Scientist: The target is the XisI protein from Cyanobacteriota.

Target sequence: MAVNPNDVQIQVPPTKCDRYRQVVMQFLKQFVGYSGDREEIETQQIFDLQTDRYLILSLGWRGQERVYVALIHLDIQDEKVWIQRNQTESQIEEELIALGIPQEDIVRGLIPPEYRVLAGFNSST

Starting binder sequence: MKRKIERVKVEFPSGKVVKAKLEFSKKLGQVLIVLKFKYKVPPYIQWAHFDFVAPIEDLKEELAKQLDLSDEELDKVVELVLEKYKEQ

Co-folded model of the target and the binder:
């Protein structure tokens, strides 16, 4: 008698990437903003779990001032978290480490590749 | 904390504003610059955002590629960055 796969509740441990997705989303949710008024700057959370791209955007108008900026852009690729942009006051690498992502799995994508292997900008010290 | 992030801000009489976070490498003689630049494109006010690495000795030249600043304005930004660099 064949066992119907749908009759078995499968408990699969979270993968490394599953954990990283939860950490990244947990970290980024602190930046979800606050302005419900259309006269204020809006903060948008854009989480694409299909491609593992995670962005926080700030956009809007303050009089004649156009605000449009990706405040933070994180990717998960090759089982690592890539910091592609950080226009905030947060020290993202250190916060991700405190949330349980090993330093060797964090890549500072905003630093050119040839400088990442040199000790001067390496965060893995 | 392993990283020291320095900050500079200058507002010019032209209305232009430069705000930057700086991370230096004394070993390499370079700076990672995360920068916001306010300027006018009438009728708008715009902020441009730049992230780049520049050698300290080429800082003015590299900033000039990114920022529409006069020579005097560039000198001021370079002066502020170099003041932070010397504190390293």
């Amino acid at each position: 008698m064949a066992v119907n796969p749908n009759d078995v509740q499968i408990q699969v441990p979270p993968t490394k990437c599953d954990r990283y997705r939860q950490v990244v989303m947990q970290f980024l949710k602190q930046f979800v903003g606050y302005s419900g008024d259309r006269e204020e700057i809006e903060t948008q959370q854009i989480f694409d779990l299909q491609t593992d791209r995670y962005l926080i955007l700030s956009l809007g108008w303050r009089g004649q001032e156009r605000v449009y900026v990706a405040l933070i852009h994180l990717d998960i690729q090759d089982e690592k978290v890539w910091i592609q942009r950080n226009q905030t006051e947060s020290q993202i690498e250190e916060e991700l480490i405190a949330l349980g992502i090993p330093q060797e799995d964090i890549v500072r994508g905003l630093i050119p590749p040839e400088y990442r292997v040199l000790a001067g900008f390496n965060s893995s010290t | 904390m392993k990283r020291k992030i320095e900050r500079v801000k200058v507002e010019f009489p032209s209305g232009k504003v430069v705000k930057a976070k700086l991370e230096f490498s004394k070993k390499l003689g370079q700076v990672l610059i995360v920068l916001k630049f306010k300027y006018k494109v009438p009728p708008y006010i715009q902020w441009a955002h730049f992230d780049f690495v520049a050698p300290i000795e080429d800082l003015k030249e590299e900033l000039a590629k990114q920022l529409d600043l006069s020579d005097e304005e560039l000198d001021k930004v370079v002066e502020l960055v170099l003041e932070k660099y010397k504190e390293q």

Every structure and binding effect we discuss is a computational prediction, not a measurement.

The first design carries Arg3Lys. The binder's Arg3, in a loop, forms a salt bridge with the target's Glu93 and rests against its Arg108, despite their like charges. What happens?

Colleague: Predicted affinity is about the same, so the starting design remains the baseline. Lysine keeps the salt bridge but loses the packing on Arg108, which appears to matter little here.

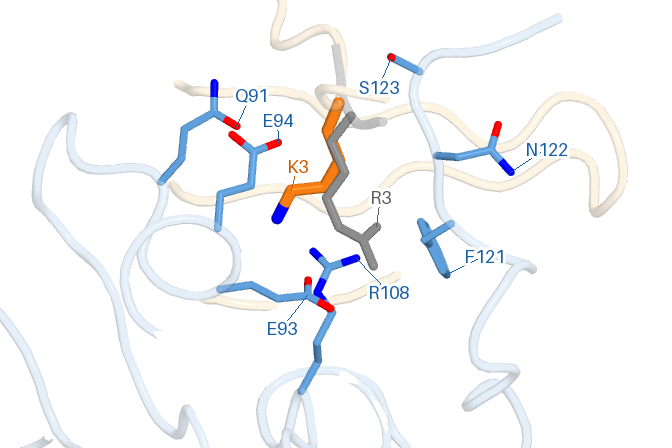
Arg3Lys near the target's Glu93 and Arg108, with the old side chain gray, the new one orange and target residues blue. In every panel, a dashed line is a polar contact in that particular model; a bond that most other predictions lack is treated as absent in the text.

Scientist: What about Glu23Asp with Phe50Met? The binder's Glu23, on strand 2, pairs with the target's Arg108, while Phe50, on strand 4, grazes Arg85 and Gln87.

Colleague: That design is predicted to bind worse, and the baseline stays. No reliable bound arrangement emerges. The shorter aspartate may struggle to reach Arg108, though methionine could also be responsible.

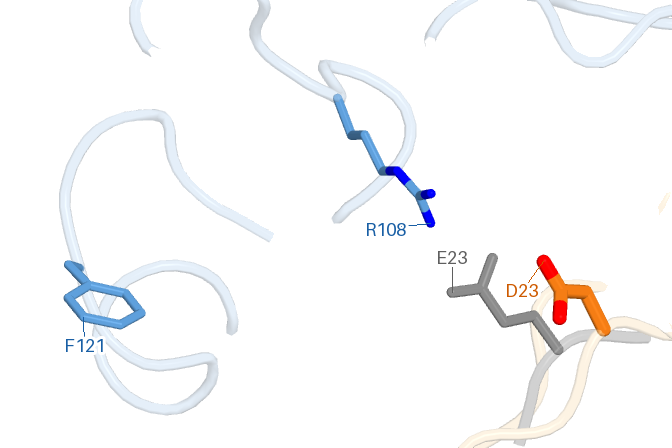
Glu23Asp beside the target's Arg108 and Phe121.

Scientist: Take Met1Lys, Lys36Ile and Asp51Thr. Met1 brushes the target's Glu94, and Lys36, on strand 3, lies against Gln87. Asp51, on strand 4, forms a salt bridge with Arg85 and a hydrogen bond with Gln87.

Colleague: The calculation disfavors the combination, so it is dropped. The binder's placement becomes uncertain. Neutral threonine cannot replace the charge pairing with Arg85, one plausible cost among these mutations.

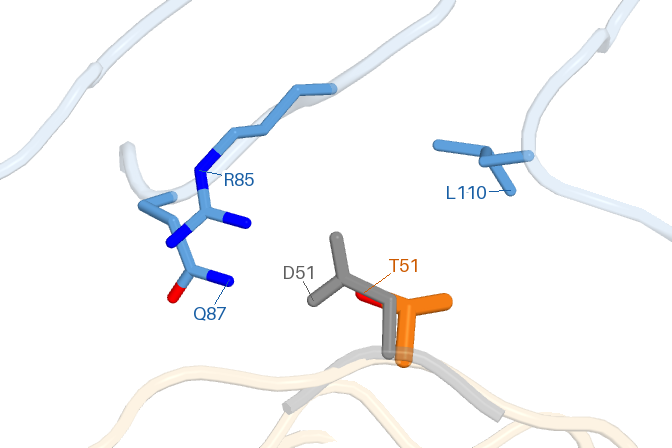
Asp51Thr near the target's Arg85, Gln87 and Leu110.

Scientist: And Lys27Arg with Leu32Arg? The loop residue Lys27 skims the target's Ala119, and Leu32, on strand 3, sits against Leu110, Ile111 and Phe121.

Colleague: Predicted affinity falls, and neither is kept. There is no dependable model of the complex, but I suspect that a long, charged arginine suits that hydrophobic patch poorly.

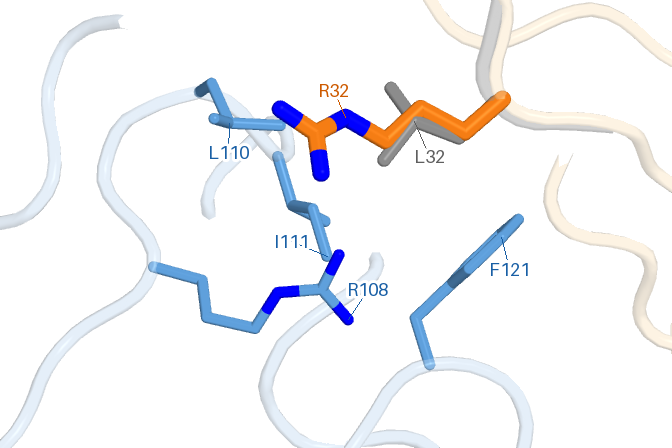
Leu32Arg laid onto the earlier design's pose, near the target's Leu110, Ile111 and Phe121.

Scientist: Suppose Leu32Phe comes with Leu28Ala and Tyr44Asp. Leu32 meets that same patch, the loop residue Leu28 touches the target's Leu118, and Tyr44, on strand 4, leans on Trp61.

Colleague: These are predicted to diminish binding, so the baseline stands. The docking is unresolved. Phenylalanine may be too bulky, while alanine and aspartate offer less nonpolar surface to Leu118 and Trp61. The effects can't be separated.

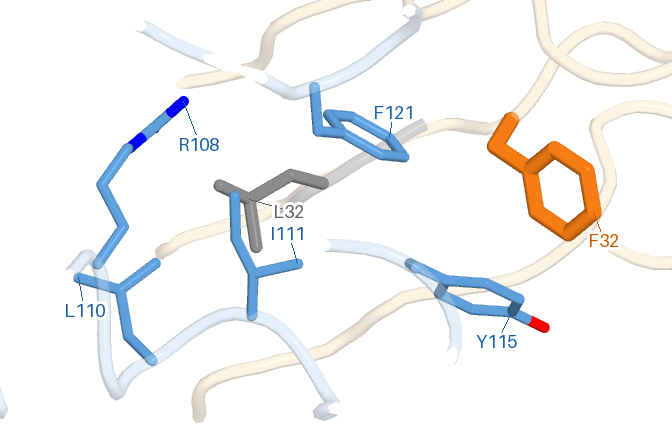
Leu32Phe laid onto the earlier design's pose, near the target's Leu110, Ile111, Tyr115 and Phe121.

Scientist: How does Arg3Lys fare alongside Ile45Thr? Arg3 pairs with the target's Glu93. Ile45, on strand 4, makes backbone hydrogen bonds with Gln64 and Arg66 and rests its side chain on Glu65.

Colleague: The pair is predicted to be damaging and is discarded. No clear binding mode appears. Since Arg3Lys alone is tolerated on this baseline, suspicion falls on threonine. It can make the same backbone bonds, but its smaller, more polar side chain may pack less well.

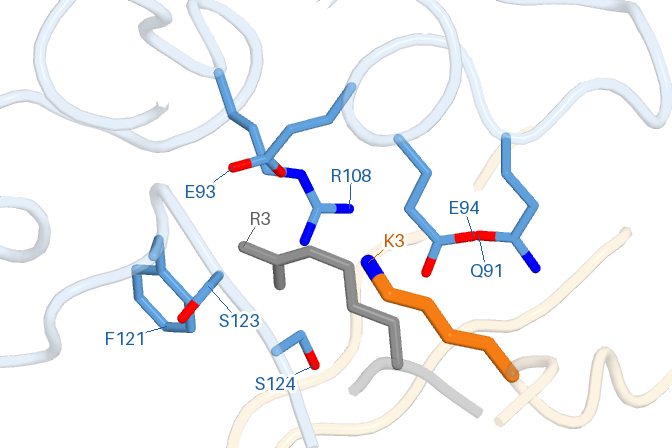
Arg3Lys near the target's Glu93, Glu94 and Arg108.

Scientist: Consider Arg7Met, Leu28Lys and Tyr44Glu. Arg7, on strand 1, has a salt bridge to the target's Glu89, while Leu28 and Tyr44 cover Leu118 and Trp61.

Colleague: This design is predicted to bind worse, leaving the baseline unchanged. Its position on the target is unsettled. Removing a charge pair and placing charges against hydrophobic residues could each contribute.

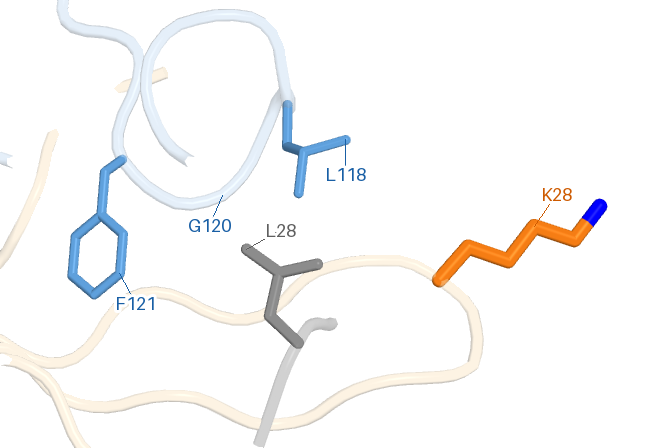
Leu28Lys laid onto the earlier design's pose, near the target's Leu118, Gly120 and Phe121.

Scientist: What does Ser25Thr do alone? The binder's Ser25, on strand 2, touches the target's Phe121.

Colleague: It is predicted to boost binding, and this design becomes the baseline. Threonine contacts Gly120 as well as Phe121. In this setting, its extra methyl group may make a snugger fit against that target loop.

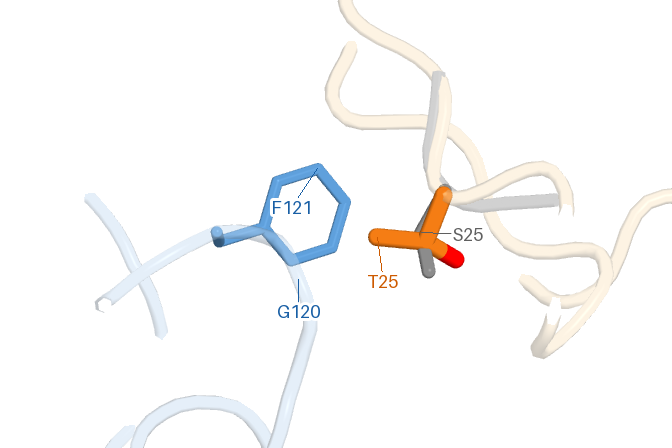
Ser25Thr beside the target's Gly120 and Phe121.

Scientist: Then Gln30Ala with Phe50Tyr? Gln30, on strand 3, lies against the target's Tyr115 and Phe121, and Phe50 has only glancing contact with Arg85 and Gln87.

Colleague: Predicted affinity rises, and both join the baseline. Ala30 and Tyr50 only graze those same partners. The binder's Leu28 now reaches Tyr115, while Lys21 loses a hydrogen bond to Asn86 and Lys36 leaves Gln87. Alanine may give Leu28 room, but the contacts don't clearly explain the gain or credit either mutation.

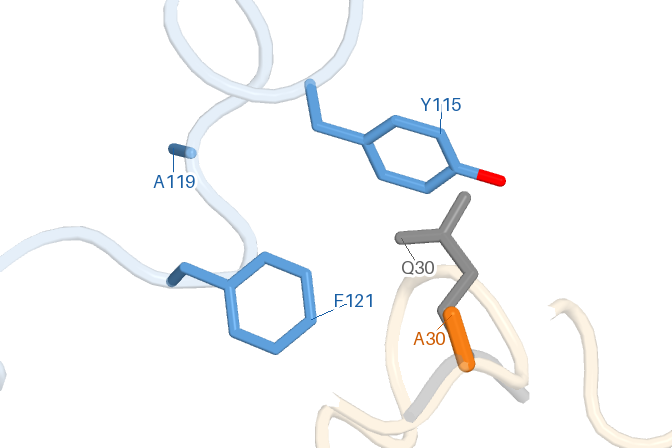
Gln30Ala near the target's Tyr115, Ala119 and Phe121.

Scientist: How about Arg3Lys, Val41Ser and Pro42Gly? Arg3 now forms salt bridges with the target's Glu93 and Glu94, hydrogen bonds to Glu94 through its backbone, and rests on Arg108. Val41 and Pro42, at the end of strand 3 and in the following loop, have no lasting target contact.

Colleague: The calculation disfavors them, so none is retained. Lys3 keeps Glu93 and Arg108 but loses Glu94. Ser41 and Gly42 make no steady contact either, though they might loosen the binder's loop.

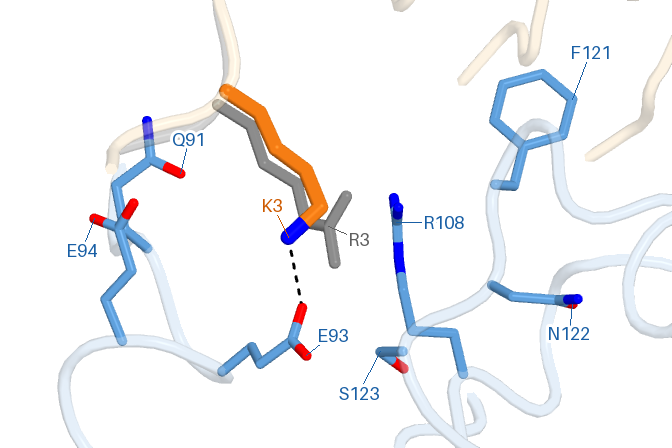
Arg3Lys with the target's Glu93, Glu94 and Arg108.

Scientist: And Arg3Lys by itself on this baseline, where arginine engages both glutamates?

Colleague: Here it is predicted to diminish binding, so arginine stays. Lysine holds no steady contact with the target. Arginine's broad guanidinium group may be better at spanning Glu93 and Glu94. That would fit the swap being harmless in the starting design, where only Glu93 is engaged.

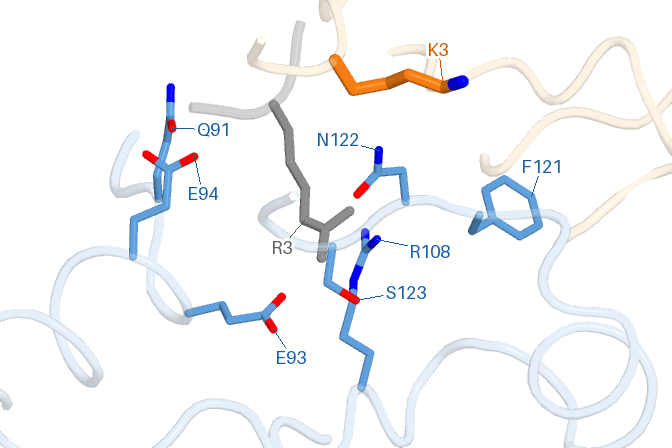
Arg3Lys near the target's Gln91, Glu93, Glu94 and Arg108.

Scientist: What of Arg3Glu with Leu32Val? Arg3 holds those glutamates, and Leu32 covers the target's Leu110, Ile111 and Phe121.

Colleague: Predicted affinity falls sharply, and the baseline is kept. The binder can't be placed with confidence. Glutamate would probably be repelled by Glu93 and Glu94, and valine may be too short to fill the hydrophobic patch.

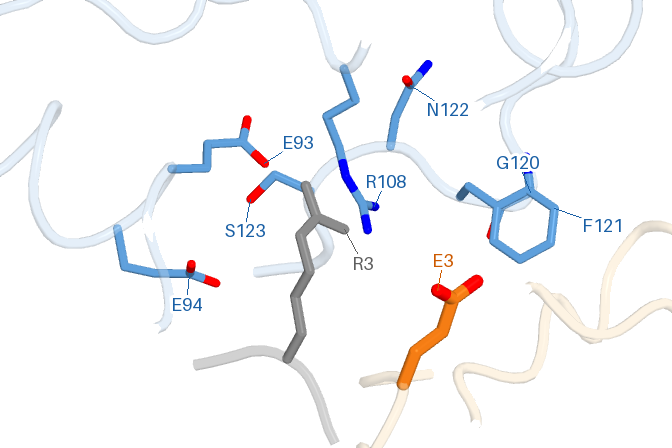
Arg3Glu laid onto the earlier design's pose, near the target's Glu93, Glu94 and Arg108.

Scientist: Take Glu23Val, Thr25His and Val34Leu. Glu23 pairs with the target's Arg108 and touches Phe121. Thr25 lies against Gly120 and Phe121, hydrogen bonding to the Gly120 backbone. Val34, on strand 3, brushes Asn86, Gln87 and Leu110.

Colleague: That design is predicted to bind far worse and is set aside. It yields no trustworthy complex. Valine gives up the salt bridge, and histidine may crowd the target's loop, but no single mutation can be blamed.

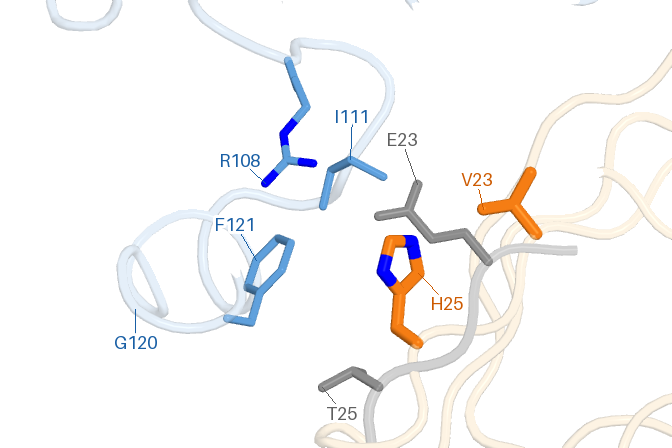
Thr25His and Glu23Val near the target's Arg108, Ile111, Gly120 and Phe121.

Scientist: And Lys2Asn with Lys21Ser? The loop residue Lys2 rests on the target's Gln91, and Lys21, on strand 2, hydrogen bonds to the backbone of Thr88.

Colleague: They are predicted to be very damaging, so both lysines stay. The bound geometry is uncertain. The replacements are shorter and uncharged, so they may lose both reach and attraction to a region bearing Glu89, Glu93 and Glu94.

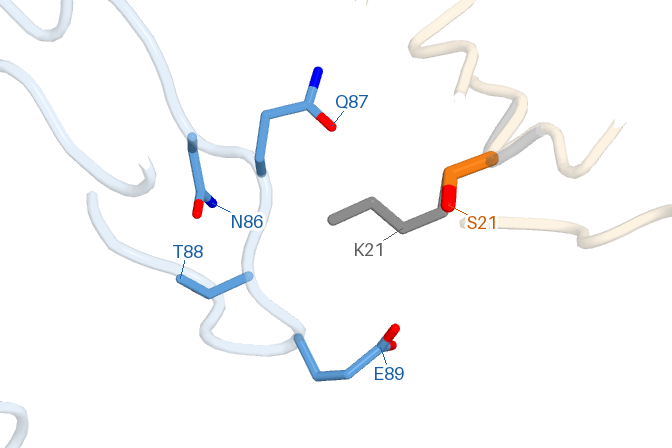
Lys21Ser laid onto the earlier design's pose, near the target's Asn86, Gln87, Thr88 and Glu89.

Scientist: What about Lys9Glu, Thr25Ser and Gln66Tyr? The binder's Lys9, on strand 1, and Gln66, on helix 1, have no steady target contact. Thr25 has its hydrogen bond to Gly120 and its packing on Gly120 and Phe121.

Colleague: The calculation strongly favors this design, which becomes the baseline. Ser25 keeps the packing without the hydrogen bond, and Glu9 and Tyr66 still make no steady contact. The binder's Leu28 and Ala30 settle onto Phe121, and Lys21 regains Asn86. Meanwhile Leu32 leaves Leu110, and His49 loses Arg85 and Gln87. These shifts don't readily explain so large a gain. Since threonine is favored over serine in the starting design, the other mutations may be acting indirectly, perhaps through the binder's fold or charge.

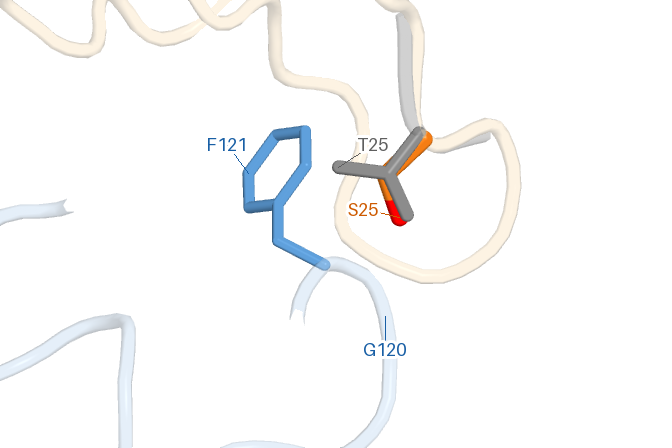
Thr25Ser beside the target's Gly120 and Phe121.

Scientist: And Lys38Tyr with Tyr44Thr? Lys38, on strand 3, has no lasting target contact, while Tyr44 leans on the target's Trp61.

Colleague: Predicted affinity falls steeply, and the baseline holds. No convincing bound structure results. Like aspartate and glutamate, threonine lacks a ring to lay against Trp61, although each of those replacements comes with other mutations.

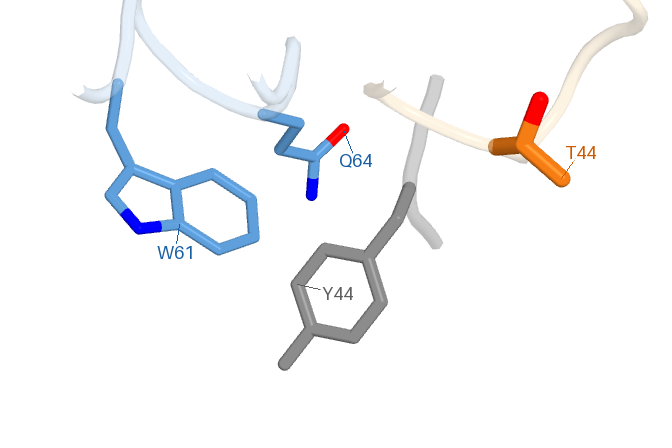
Tyr44Thr laid onto the earlier design's pose, near the target's Trp61 and Gln64.

Scientist: Which design comes out best overall?

Colleague: The one carrying Lys9Glu, Gln30Ala, Phe50Tyr and Gln66Tyr, with position 25 back to serine. It is predicted to bind far better than the starting design, and its interface is modelled with confidence.

Final binder sequence: MKRKIERVEVEFPSGKVVKAKLEFSKKLGAVLIVLKFKYKVPPYIQWAHYDFVAPIEDLKEELAKYLDLSDEELDKVVELVLEKYKEQ

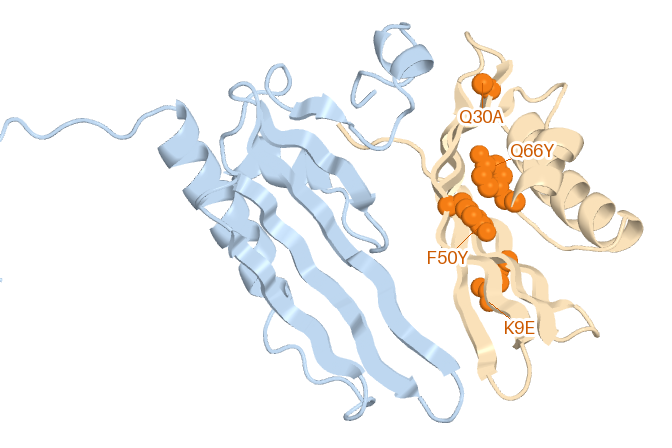
The whole final complex, with the target pale blue, the binder pale orange and side chains that differ from the start as orange spheres.

Scientist: So what does this target want from a binder?

Colleague: The predictions favor hydrophobic cover for the target's Ile111, Pro112, Tyr115, Leu118 and Phe121, supplied by the binder's Leu28, Leu32 and Val53, with small residues at 25 and 30. They favor complementary charges too: Arg3 for Glu93, Arg7 for Glu89, Glu23 for Arg108 and Asp51 for Arg85. Long lysines at 2 and 21 reach Gln91 and the backbone of Asn86 and Thr88. On strand 4, Ile45 pairs its backbone with Gln64 and Arg66, Trp47 meets Glu65, and the aromatic Tyr44 rests on Trp61.

The calculations disfavor designs that put charge on the hydrophobic contacts, resize Leu32, remove the ring at 44, or shorten, neutralize or reverse the charged partners. Most of that evidence comes from combined mutations, so it is less certain for any one position. Even lysine for arginine at position 3 is best avoided once the arginine is modelled as reaching both Glu93 and Glu94.